A nanobody against a gammaproteobacterial phosphoribosyltransferase

A phenylalanine surrounded by basic side chains is the most distinctive residue of this site on a phosphoribosyltransferase from Gammaproteobacteria. It sits on a helix, beside a stretch of loops that mix arginines with acidic and hydroxyl-bearing residues. All structures and binding effects described here were computed, and none was measured in an experiment.

Target sequence: MLCGDPGADGLDLCPDCISSLPYNTIACPRCAMPLESTVSRICGACQKTPPIFQSAFALFRYEEPIRHLIHSLKFGARYPCGRLLGSLMAEKLAAIQEKPDAIVPVPLHPGRYRKRGFNQAVEIARTVSRRLDISLDLDSCRRIRATPAQAELPARQRRTNLRNAFSIDAAIEHRHVAVLDDVITTGATVKEMAAALHRAGVARVDVWACARA

Starting nanobody (VHH): QVQLQESGGGLVQAGGSLRLSCAASGRTISRYDVGWFRQAPGKEREFVATVSESGRYTVYADFVKGRFTLSRDNAKNMVYLQMNSLKPEDTAVYYCGALDVNDYGDYDSDYDYWGQGTQVTVSS

Here is the predicted structure of the unmutated complex.
């Protein structure tokens, strides 16, 4: 539960609120899937079919109040929510041993129901980029426009029908990219984007997210 | 599949109030986040408000804060949007949408299920 206490930058959480968030502490290091064990380990799905990306990090399980924060950012265009989520992610990611060359946020599919041009992944990534001093690449990866047939699919089917969804600038020079998104559920989006980055010559792709369902 | 039907739209003078209802059938609404969206002629559909499946968390667009109140009654399978202090700019078709909390996507997830809409017209 968010305490809503006003503070610096217009958004603040008290220490008790921060400590009680649904951190994704016991998770698969390859796909960030939450585990019901006492230690982190490679999950059964990743053992059977390793993902094309090398590792995944998700700070939280996709539960309240994290769902509320993400909805506020996504639908209410609440920039302080993006700064908060990015700051919390950056604090945890500060310990990484192998720093990527760039953060590439998942590009926005043009949504009719959001503020035009607003991309929640970009807003989170701005804070992560600034805090970790990692380049933010907003230009190399583009979402390919859905065909009329694809646009008529139910949203669930659009999420699973991602073949050829991304185009990568052939001049991309990054060797190690962190793909950043707000939520990972099936991983289909980040898998397709990672595949596109590898085809463009990126040697290593990691995935960073606020939440994993 | 959940089916949604909006009601409660109509013509009202500026400063007036309306209460929109979203009735769910086919499944209980209790597993869904529910949102209200609106679309004025010649404009894109825009977010108005959303409430979590538990009813504990709501998000409002800036342009409606303090004037609109979203609530849900899972026992009656209903979601309500109380609209007060209406302005001519609020004139639009209002839609309710539902998102199954177990189906959040990796990708720009939108609400999966929609009603047909109810017209709200605010005269000056």
């Amino acid at each position: 539960m968010l305490c809503g206490d006003p503070g610096a930058d217009g958004l603040d959480l008290c220490p008790d609120c921060i400590s009680s968030l649904p951190y994704n502490t016991i998770a698969c290091p390859r796909c960030a899937m939450p585990l019901e064990s006492t230690v982190s380990r490679i999950c059964g799905a990743c053992q059977k079919t390793p993902p094309i990306f090398q590792s995944a990090f998700a700070l939280f399980r996709y539960e309240e109040p994290i769902r509320h924060l993400i909805h506020s950012l996504k639908f209410g265009a609440r920039y302080p929510c993006g700064r908060l989520l990015g700051s919390l992610m950056a604090e945890k990611l500060a310990a990484i041993q192998e720093k990527p060359d760039a953060i590439v946020p998942v590009p926005l599919h043009p949504g009719r129901y959001r503020k035009r041009g607003f991309n929640q992944a970009v807003e989170i990534a701005r804070t992560v980029s600034r805090r970790l001093d990692i380049s933010l690449d907003l230009d190399s990866c583009r979402r390919i426009r859905a065909t009329p047939a694809q646009a008529e699919l139910p949203a669930r089917q659009r999420r699973t029908n991602l073949r050829n969804a991304f185009s990568i600038d052939a001049a991309i020079e990054h060797r190690h990219v962190a793909v950043l998104d707000d939520v990972i559920t099936t991983g289909a989006t980040v898998k397709e984007m990672a595949a596109a980055l590898h085809r463009a010559g990126v040697a290593r792709v990691d995935v960073w997210a606020c939440a994993r369902a | 599949q959940v089916q949604l039907q909006e009601s409660g739209g109509g013509l009202v003078q500026a400063g007036g109030s309306l209460r929109l209802s979203c009735a769910a059938s086919g499944r209980t609404i209790s597993r869904y986040d529910v949102g209200w969206f609106r679309q004025a002629p010649g404009k894109e559909r825009e977010f108005v408000a959303t409430v979590s499946e538990s009813g504990r968390y709501t998000v409002y667009a800036d342009f409606v804060k303090g004037r609109f109140t979203l609530s849900r009654d899972n026992a009656k399978n209903m979601v309500y949007l109380q609209m007060n202090s209406l302005k001519p700019e609020d004139t639009a078709v209002y839609y309710c949408g539902a998102l199954d909390v177990n189906d959040y996507g990796d990708y720009d997830s939108d609400y999966d299920y929609w009603g047909q809409g109810t017209q709200v017209t605010v005269s000056s």

Numbering is sequential along each chain and follows no antibody scheme. In the starting model, the nanobody's Phe37, Phe47 and Tyr111 gathered around that phenylalanine, target Phe75. CDR2 lay against target residues 64 to 72, CDR1 Asp33 paired with target Arg67, and the acidic CDR3 reached into the neighbouring loops. A script chose the mutations, all in the nanobody, and each candidate was compared with the baseline, meaning the best design up to that point.

1. Asp103Tyr left predicted binding about the same. This CDR3 aspartate had formed a salt bridge with target Arg156 and a backbone hydrogen bond to Arg159. The tyrosine still lay against Arg156 and hydrogen-bonded to it, but the Arg159 bond disappeared, as did the backbone bond from nanobody Tyr104 to target Thr185. An aromatic ring with a hydroxyl can be a reasonable partner for arginine, which may have offset the losses. The baseline kept Asp103.

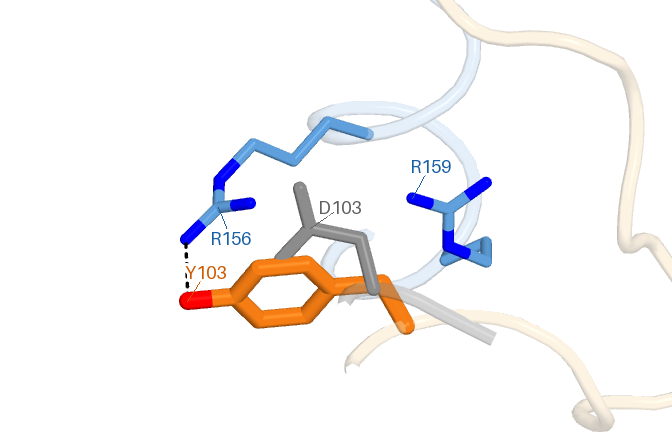
Asp103Tyr beside target Arg156 and Arg159, with the old side chain in gray, the new one in orange and target residues in blue. Throughout, dashed lines are the polar contacts of just the one model drawn; the text goes by what most predictions agree on, which may be fewer bonds.

2. With Tyr57Leu, predicted binding was weaker. The CDR2 tyrosine had rested against target Glu64, Pro65 and His68, where a helix begins. The leucine variant could not be placed reliably, so it offered no new contacts to inspect. Proline and histidine both pair well with a flat ring, and leucine may have been a poor match for that surface. Tyr57 stayed.

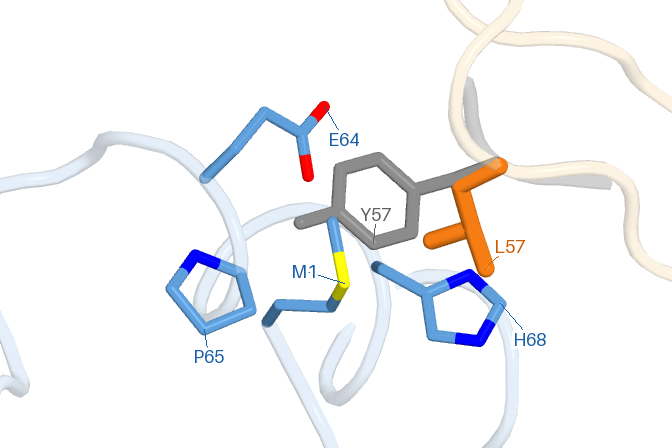
Tyr57Leu overlaid on the baseline pose, with target Met1, Glu64, Pro65 and His68.

3. Tyr57Ile decreased predicted affinity. Again the model found no dependable binding arrangement. Isoleucine branches close to the backbone and has a shorter reach than tyrosine, so it plausibly could not span the target's Glu64, Pro65 and His68. Neither aliphatic residue had stood in for the tyrosine, and the baseline was unchanged.

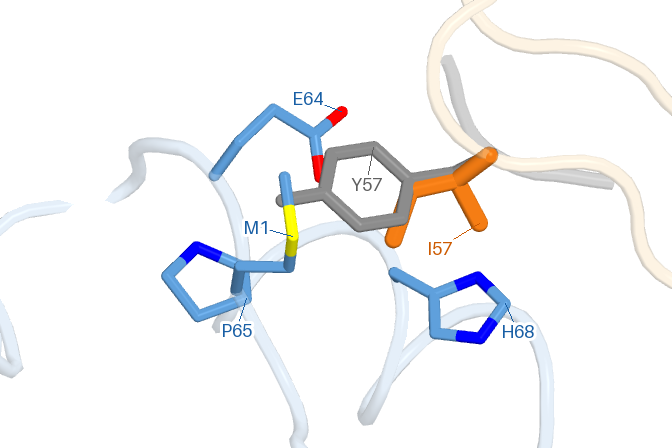
Tyr57Ile superposed on the baseline pose, near target Met1, Glu64, Pro65 and His68.

4. The modelled interaction got weaker with Tyr57Phe + Tyr104Phe. Both mutations kept a ring and removed its hydroxyl. Tyr104, in CDR3, had leaned on target Tyr62 and bonded to Thr185 through its backbone, contacts that phenylalanine could in principle preserve. The complex was too uncertain to show what had changed, and this candidate could not separate the two mutations. Both were dropped.

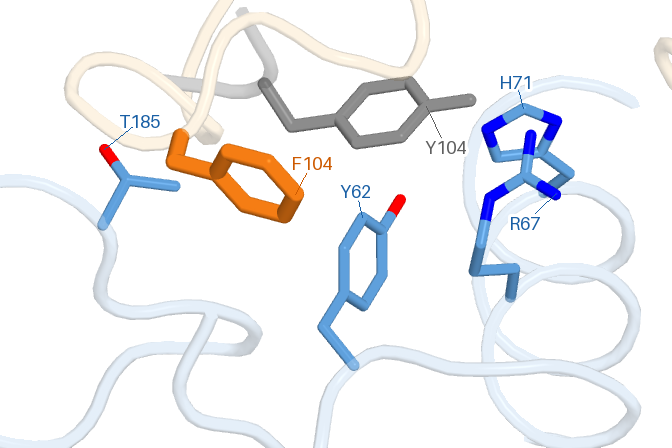
Tyr104Phe placed on the baseline pose, among target Tyr62, Arg67, His71 and Thr185.

5. Tyr57Phe + Tyr107Leu gave weaker predicted binding. Tyr107, in CDR3, had hydrogen-bonded to target His109 and Arg143 and also lay against Leu162 and Thr189. Leucine has no polar group to keep such bonds, but no trustworthy pose emerged, and the mutation at position 57 could equally have been responsible. The baseline retained both tyrosines.

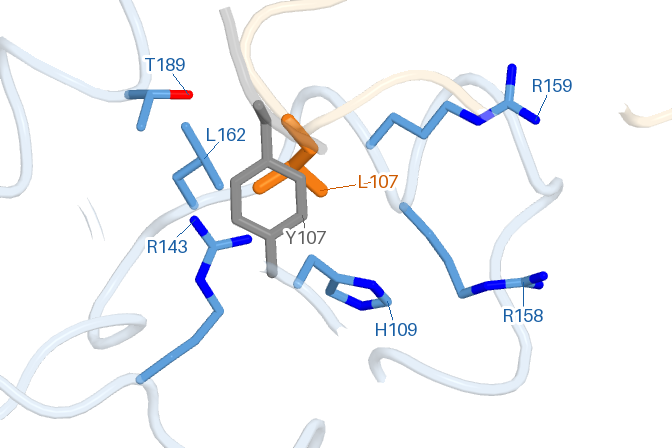
Tyr107Leu with target His109, Arg143, Arg158, Arg159, Leu162 and Thr189.

6. Predicted affinity decreased with Asp106Asn. This CDR3 aspartate had nestled into the target loop around Thr185, hydrogen-bonding to the backbone of Thr185, Gly187 and Ala188 and to the Thr185 side chain. A run of backbone NH groups is a natural home for an anion. Asparagine removes the charge and turns an acceptor into a donor, which probably suited that loop less well, although the variant's placement was too uncertain to confirm it. Asp106 was kept.

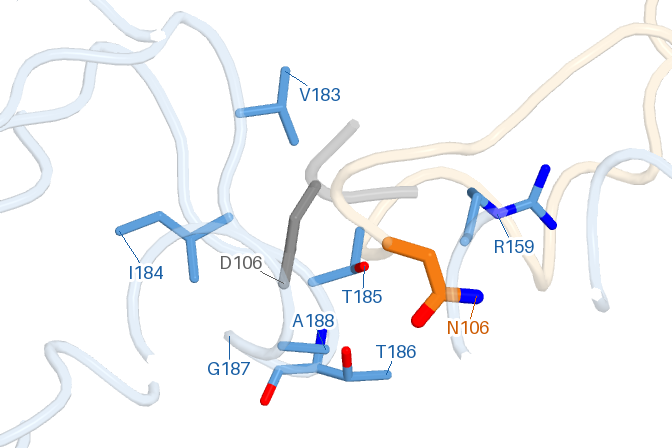
Asp106Asn overlaid on the baseline pose, with target Arg159 and the stretch from Val183 to Ala188.

7. Ser52Val weakened the modelled interaction. The CDR2 serine had only grazed target Glu64 and Arg67, so there was little direct contact to lose, yet the valine variant did not settle into a convincing complex. A branched, nonpolar side chain may have crowded this charged spot or disturbed the CDR2 loop. The mutation was discarded.

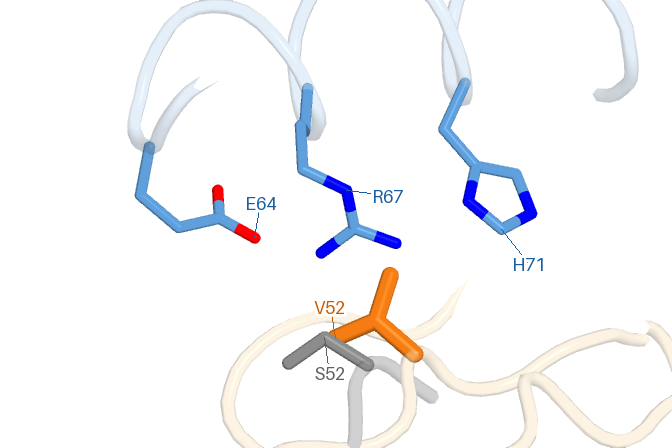
Ser52Val next to target Glu64, Arg67 and His71.

8. Tyr57Phe on its own made predicted binding weaker, and it too lacked a reliable pose. This mutation alone could therefore account for candidates 4 and 5, which said little about their CDR3 mutations. Tyrosine's hydroxyl seemed to matter as well as its ring, but it had no identified hydrogen bond to the target, so the contacts did not explain why. Tyr57 remained in the baseline.

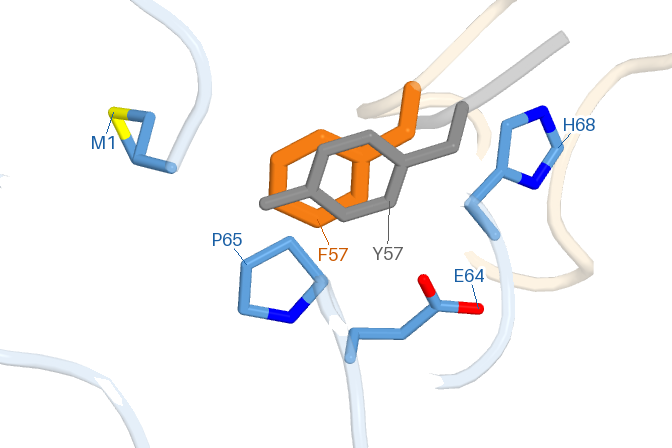
Tyr57Phe against target Met1, Glu64, Pro65 and His68.

9. With Ser52Gly + Ser109Glu, predicted binding was stronger. Ser109, in CDR3, had only brushed target Lys74, Phe75 and Arg114. The glutamate formed salt bridges with Arg112 and Arg158 and lay along Ala155 and Arg158, as suits a long acidic side chain on a basic surface. Gly52 made just a glancing contact with target Glu64, and nanobody Asp106 lost contact with target Ile184. The salt bridges were the more visible explanation, but neither mutation was tested alone. Both entered the baseline.

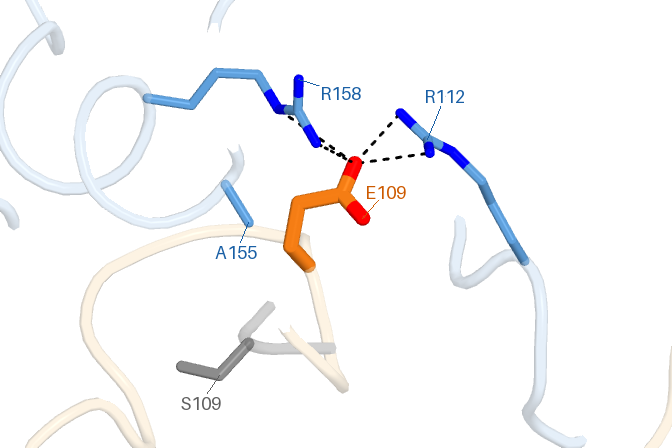
Ser109Glu with target Arg112, Ala155 and Arg158, the previous nanobody superposed on the new pose.

10. Tyr107Lys + Tyr113Asp lowered predicted affinity. In the updated baseline, Tyr107 lay against target Arg159 and Leu162, while the nanobody's own Tyr113, also in CDR3, scarcely reached target Arg156. Lys107 found a salt bridge with target Asp181, and Asp113 held no consistent contact. The binding pose moved: nanobody Phe47, Gly52 and Ser54 gained contacts, but Phe37 left target Tyr113 and Val59 left target His71. The new interactions apparently did not repay the lost packing, though the cost could not be assigned to either mutation. Neither was kept.

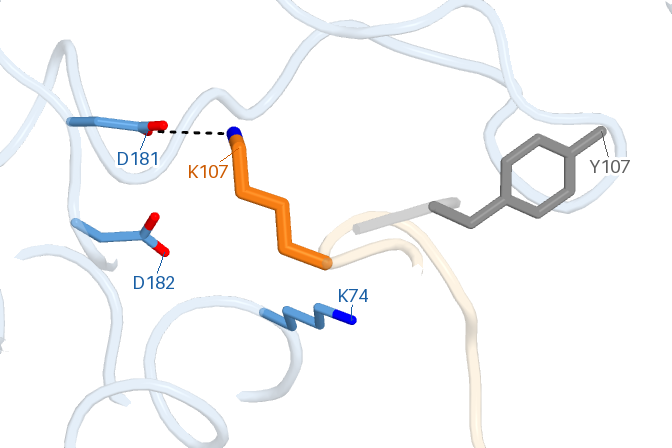
Tyr107Lys near target Lys74, Asp181 and Asp182, with the baseline nanobody overlaid on the new pose.

11. The modelled interaction got stronger with Asp112Leu. This CDR3 aspartate had formed a salt bridge with target Arg159 in the starting model, but in the current baseline it only skimmed Ala155 and Arg156. Leucine sat against Ala155. A carboxylate near an interface is costly to desolvate unless it finds a partner, so trading it for a nonpolar contact was a plausible source of the gain. Leu112 was carried forward.

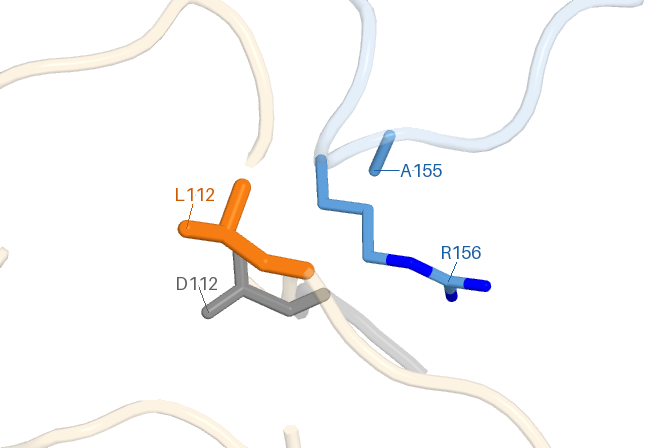
Asp112Leu beside target Ala155 and Arg156.

12. Tyr104Leu increased predicted affinity. By this stage Tyr104 lay among target Tyr62, Lys74, Asp182 and Val183, with a hydrogen bond to Asp182 and a backbone bond to Thr185. Leucine gave up those bonds and contacted only Tyr62 and Thr185, and framework Arg45 lost its contact with target Tyr113. However, nanobody Gly105 gained a backbone bond to Thr185, and Asp106 bonded to the backbone of target Thr186 and Ala188. The smaller side chain may have let its neighbours sit better against that loop. This became the baseline.

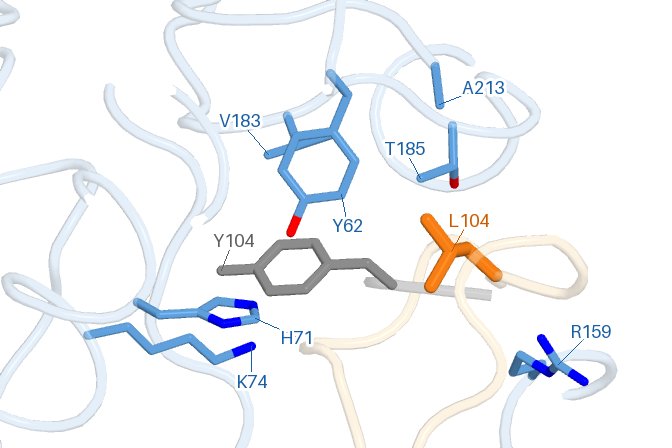
Tyr104Leu among target Tyr62, His71, Lys74, Arg159, Val183, Thr185 and Ala213.

13. Predicted binding was far weaker with Glu53Pro. The CDR2 glutamate had made a salt bridge with target Arg67 and a backbone hydrogen bond to Glu64, whereas proline merely rested against Arg67. Nanobody Ser54 also lost its bond to Glu64, and Tyr107 came away from target Arg158 and Arg159. New contacts from Asp33 to target His71 and from Asp110 to target Arg112 did not compensate. Proline has no charge, lacks a backbone NH and restricts loop geometry, and any of these could have contributed. Glu53 stayed.

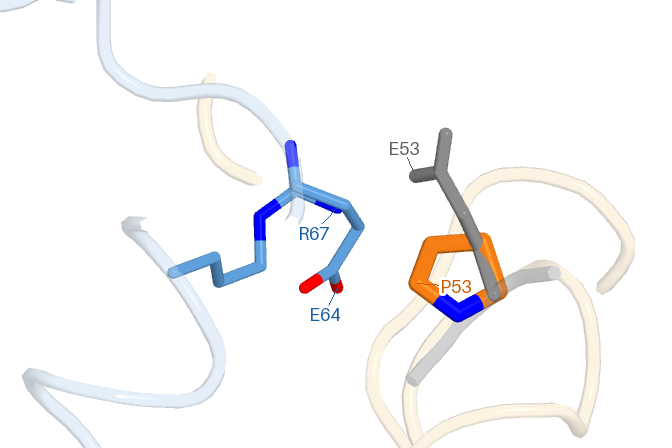
Glu53Pro facing target Glu64 and Arg67.

14. Thr58Gly + Tyr111Asp made the modelled interaction weaker. Position 58, in CDR2, was marginal to the interface with either residue. CDR3 Tyr111 had lain against target Phe75, and aspartate exchanged that aromatic contact for a salt bridge with Lys74. The nanobody shifted, gaining contacts with target His71 and Gly76 but losing the Asp33 bridge to Arg67, the Phe37 contact with Tyr113 and the Glu53 backbone bond to Glu64. Removing a ring from Phe75 was a likely cause, although glycine could also have loosened CDR2. The baseline was unchanged.

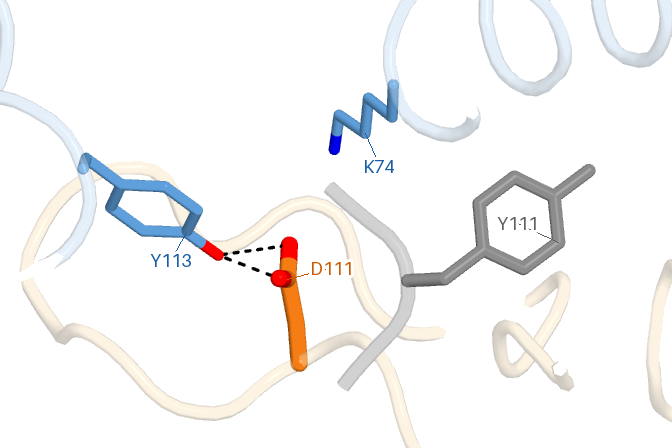
Tyr111Asp with target Lys74 and Tyr113, the baseline nanobody superposed on the new pose.

15. Predicted affinity fell with Tyr57Phe + Asp108Tyr. Here Phe57 kept the tyrosine's contacts and added target Met1. CDR3 Asp108 had bonded to the backbone of target His109 and paired with Arg114. Tyr108 went elsewhere, lying among target Tyr62, Ile70, Lys74, Asp182 and Val183 and hydrogen-bonding to Asp182. Other contacts were reshuffled, with nanobody Tyr107 gaining a bond to target Arg143, while Glu53 and Asp106 lost bonds to target Glu64 and Thr185, respectively. The missing salt bridge may have mattered, but Tyr57Phe had already been unfavourable alone. Neither mutation was retained.

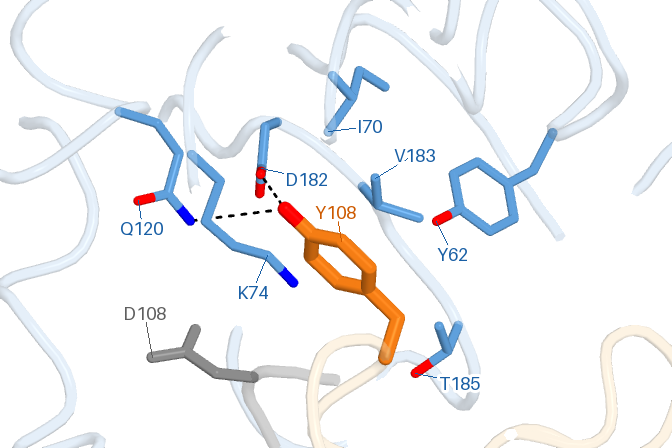
Asp108Tyr among target Tyr62, Ile70, Lys74, Gln120, Asp182, Val183 and Thr185, with the baseline nanobody overlaid on the new pose.

16. Tyr57Asp left predicted binding far weaker, and the model could not position the nanobody with any assurance. Aspartate removed the ring that had covered target Pro65 and His68 and would have brought a negative charge near Glu64. Lost packing together with repulsion could explain the size of the drop. The baseline kept its tyrosine.

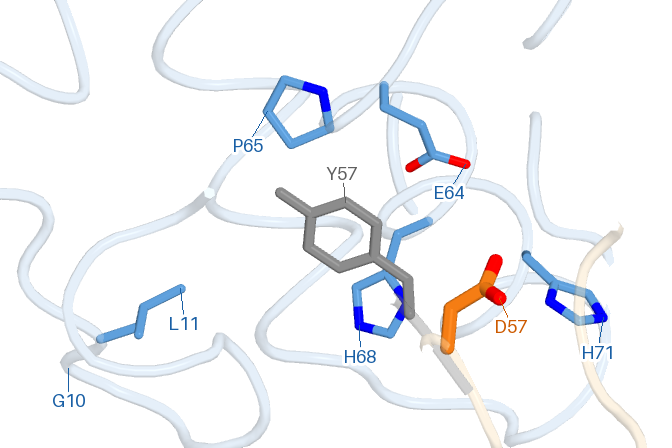
Tyr57Asp near target Gly10, Leu11, Glu64, Pro65, His68 and His71.

17. Asp110Glu strengthened the modelled interaction. The CDR3 aspartate had made only slight contact with target Tyr113. Glutamate, longer by a methylene, hydrogen-bonded to target Tyr62 and His71 and formed a salt bridge with Lys74. Nanobody Tyr107 now lay against target Lys74 and bonded to both Lys74 and Asp182, while Asp106 lost bonds to target Thr185 and Thr186. The charge was the same, so the benefit probably came from reach and the accompanying rearrangement of CDR3. The mutation was kept.

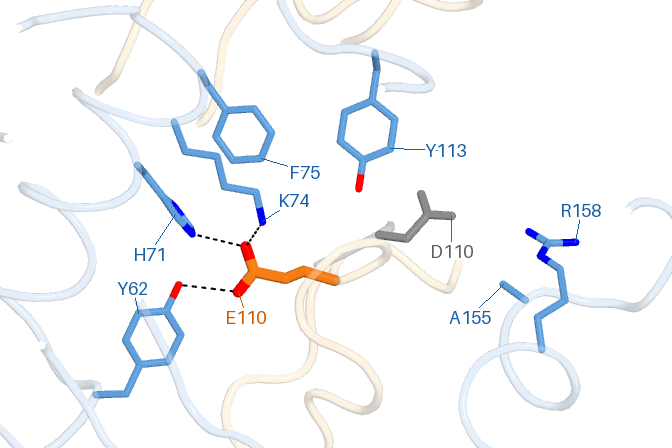
Asp110Glu with target Tyr62, His71, Lys74, Phe75, Tyr113, Ala155 and Arg158.

The best design overall was candidate 17, carrying Ser52Gly + Tyr104Leu + Ser109Glu + Asp110Glu + Asp112Leu. Its predicted binding was far stronger than that of the starting nanobody, and its interface was modelled with confidence.

Final sequence: QVQLQESGGGLVQAGGSLRLSCAASGRTISRYDVGWFRQAPGKEREFVATVGESGRYTVYADFVKGRFTLSRDNAKNMVYLQMNSLKPEDTAVYYCGALDVNDLGDYDEEYLYWGQGTQVTVSS

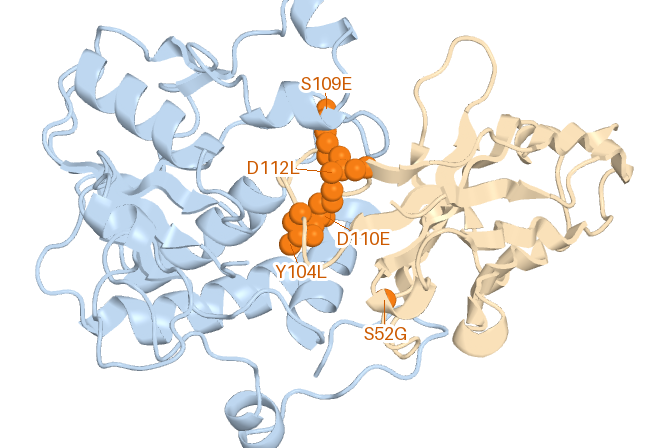
The whole final complex, with the target in pale blue, the nanobody in pale orange and side chains that differ from the start as orange spheres.

The predictions favoured a binder that combined aromatic packing with well-placed acids. Nanobody Tyr57 covered target Glu64, Pro65 and His68, and no replacement tried matched it. Phe47 and Tyr111 met target Phe75, Phe37 met target Tyr113, and Val59 lay on target His71 and Ser72. In the final model, Tyr107 occupied the space among target Tyr62, Lys74, Asp182 and Val183. Leucine was preferred to tyrosine at nanobody position 104, beside target Tyr62 and Thr185, and to aspartate at 112, near target Ala155 and Arg156.

Acids were favoured where they reached a partner: nanobody Asp33 and Glu53 with target Arg67, Asp108 with Arg114 and Arg143, Glu109 with Arg112 and Arg158, and Glu110 with Lys74. Position 103 accepted either aspartate or tyrosine against target Arg156. Aspartate was preferred to asparagine at 106 in the starting pose, although its contacts had faded by the final model. The predictions argued against replacing Tyr57, especially with an acid, and against proline at 53 or valine at 52. More tentatively, they also disfavoured giving up the aromatic contacts of nanobody Tyr107 or Tyr111 for a salt bridge.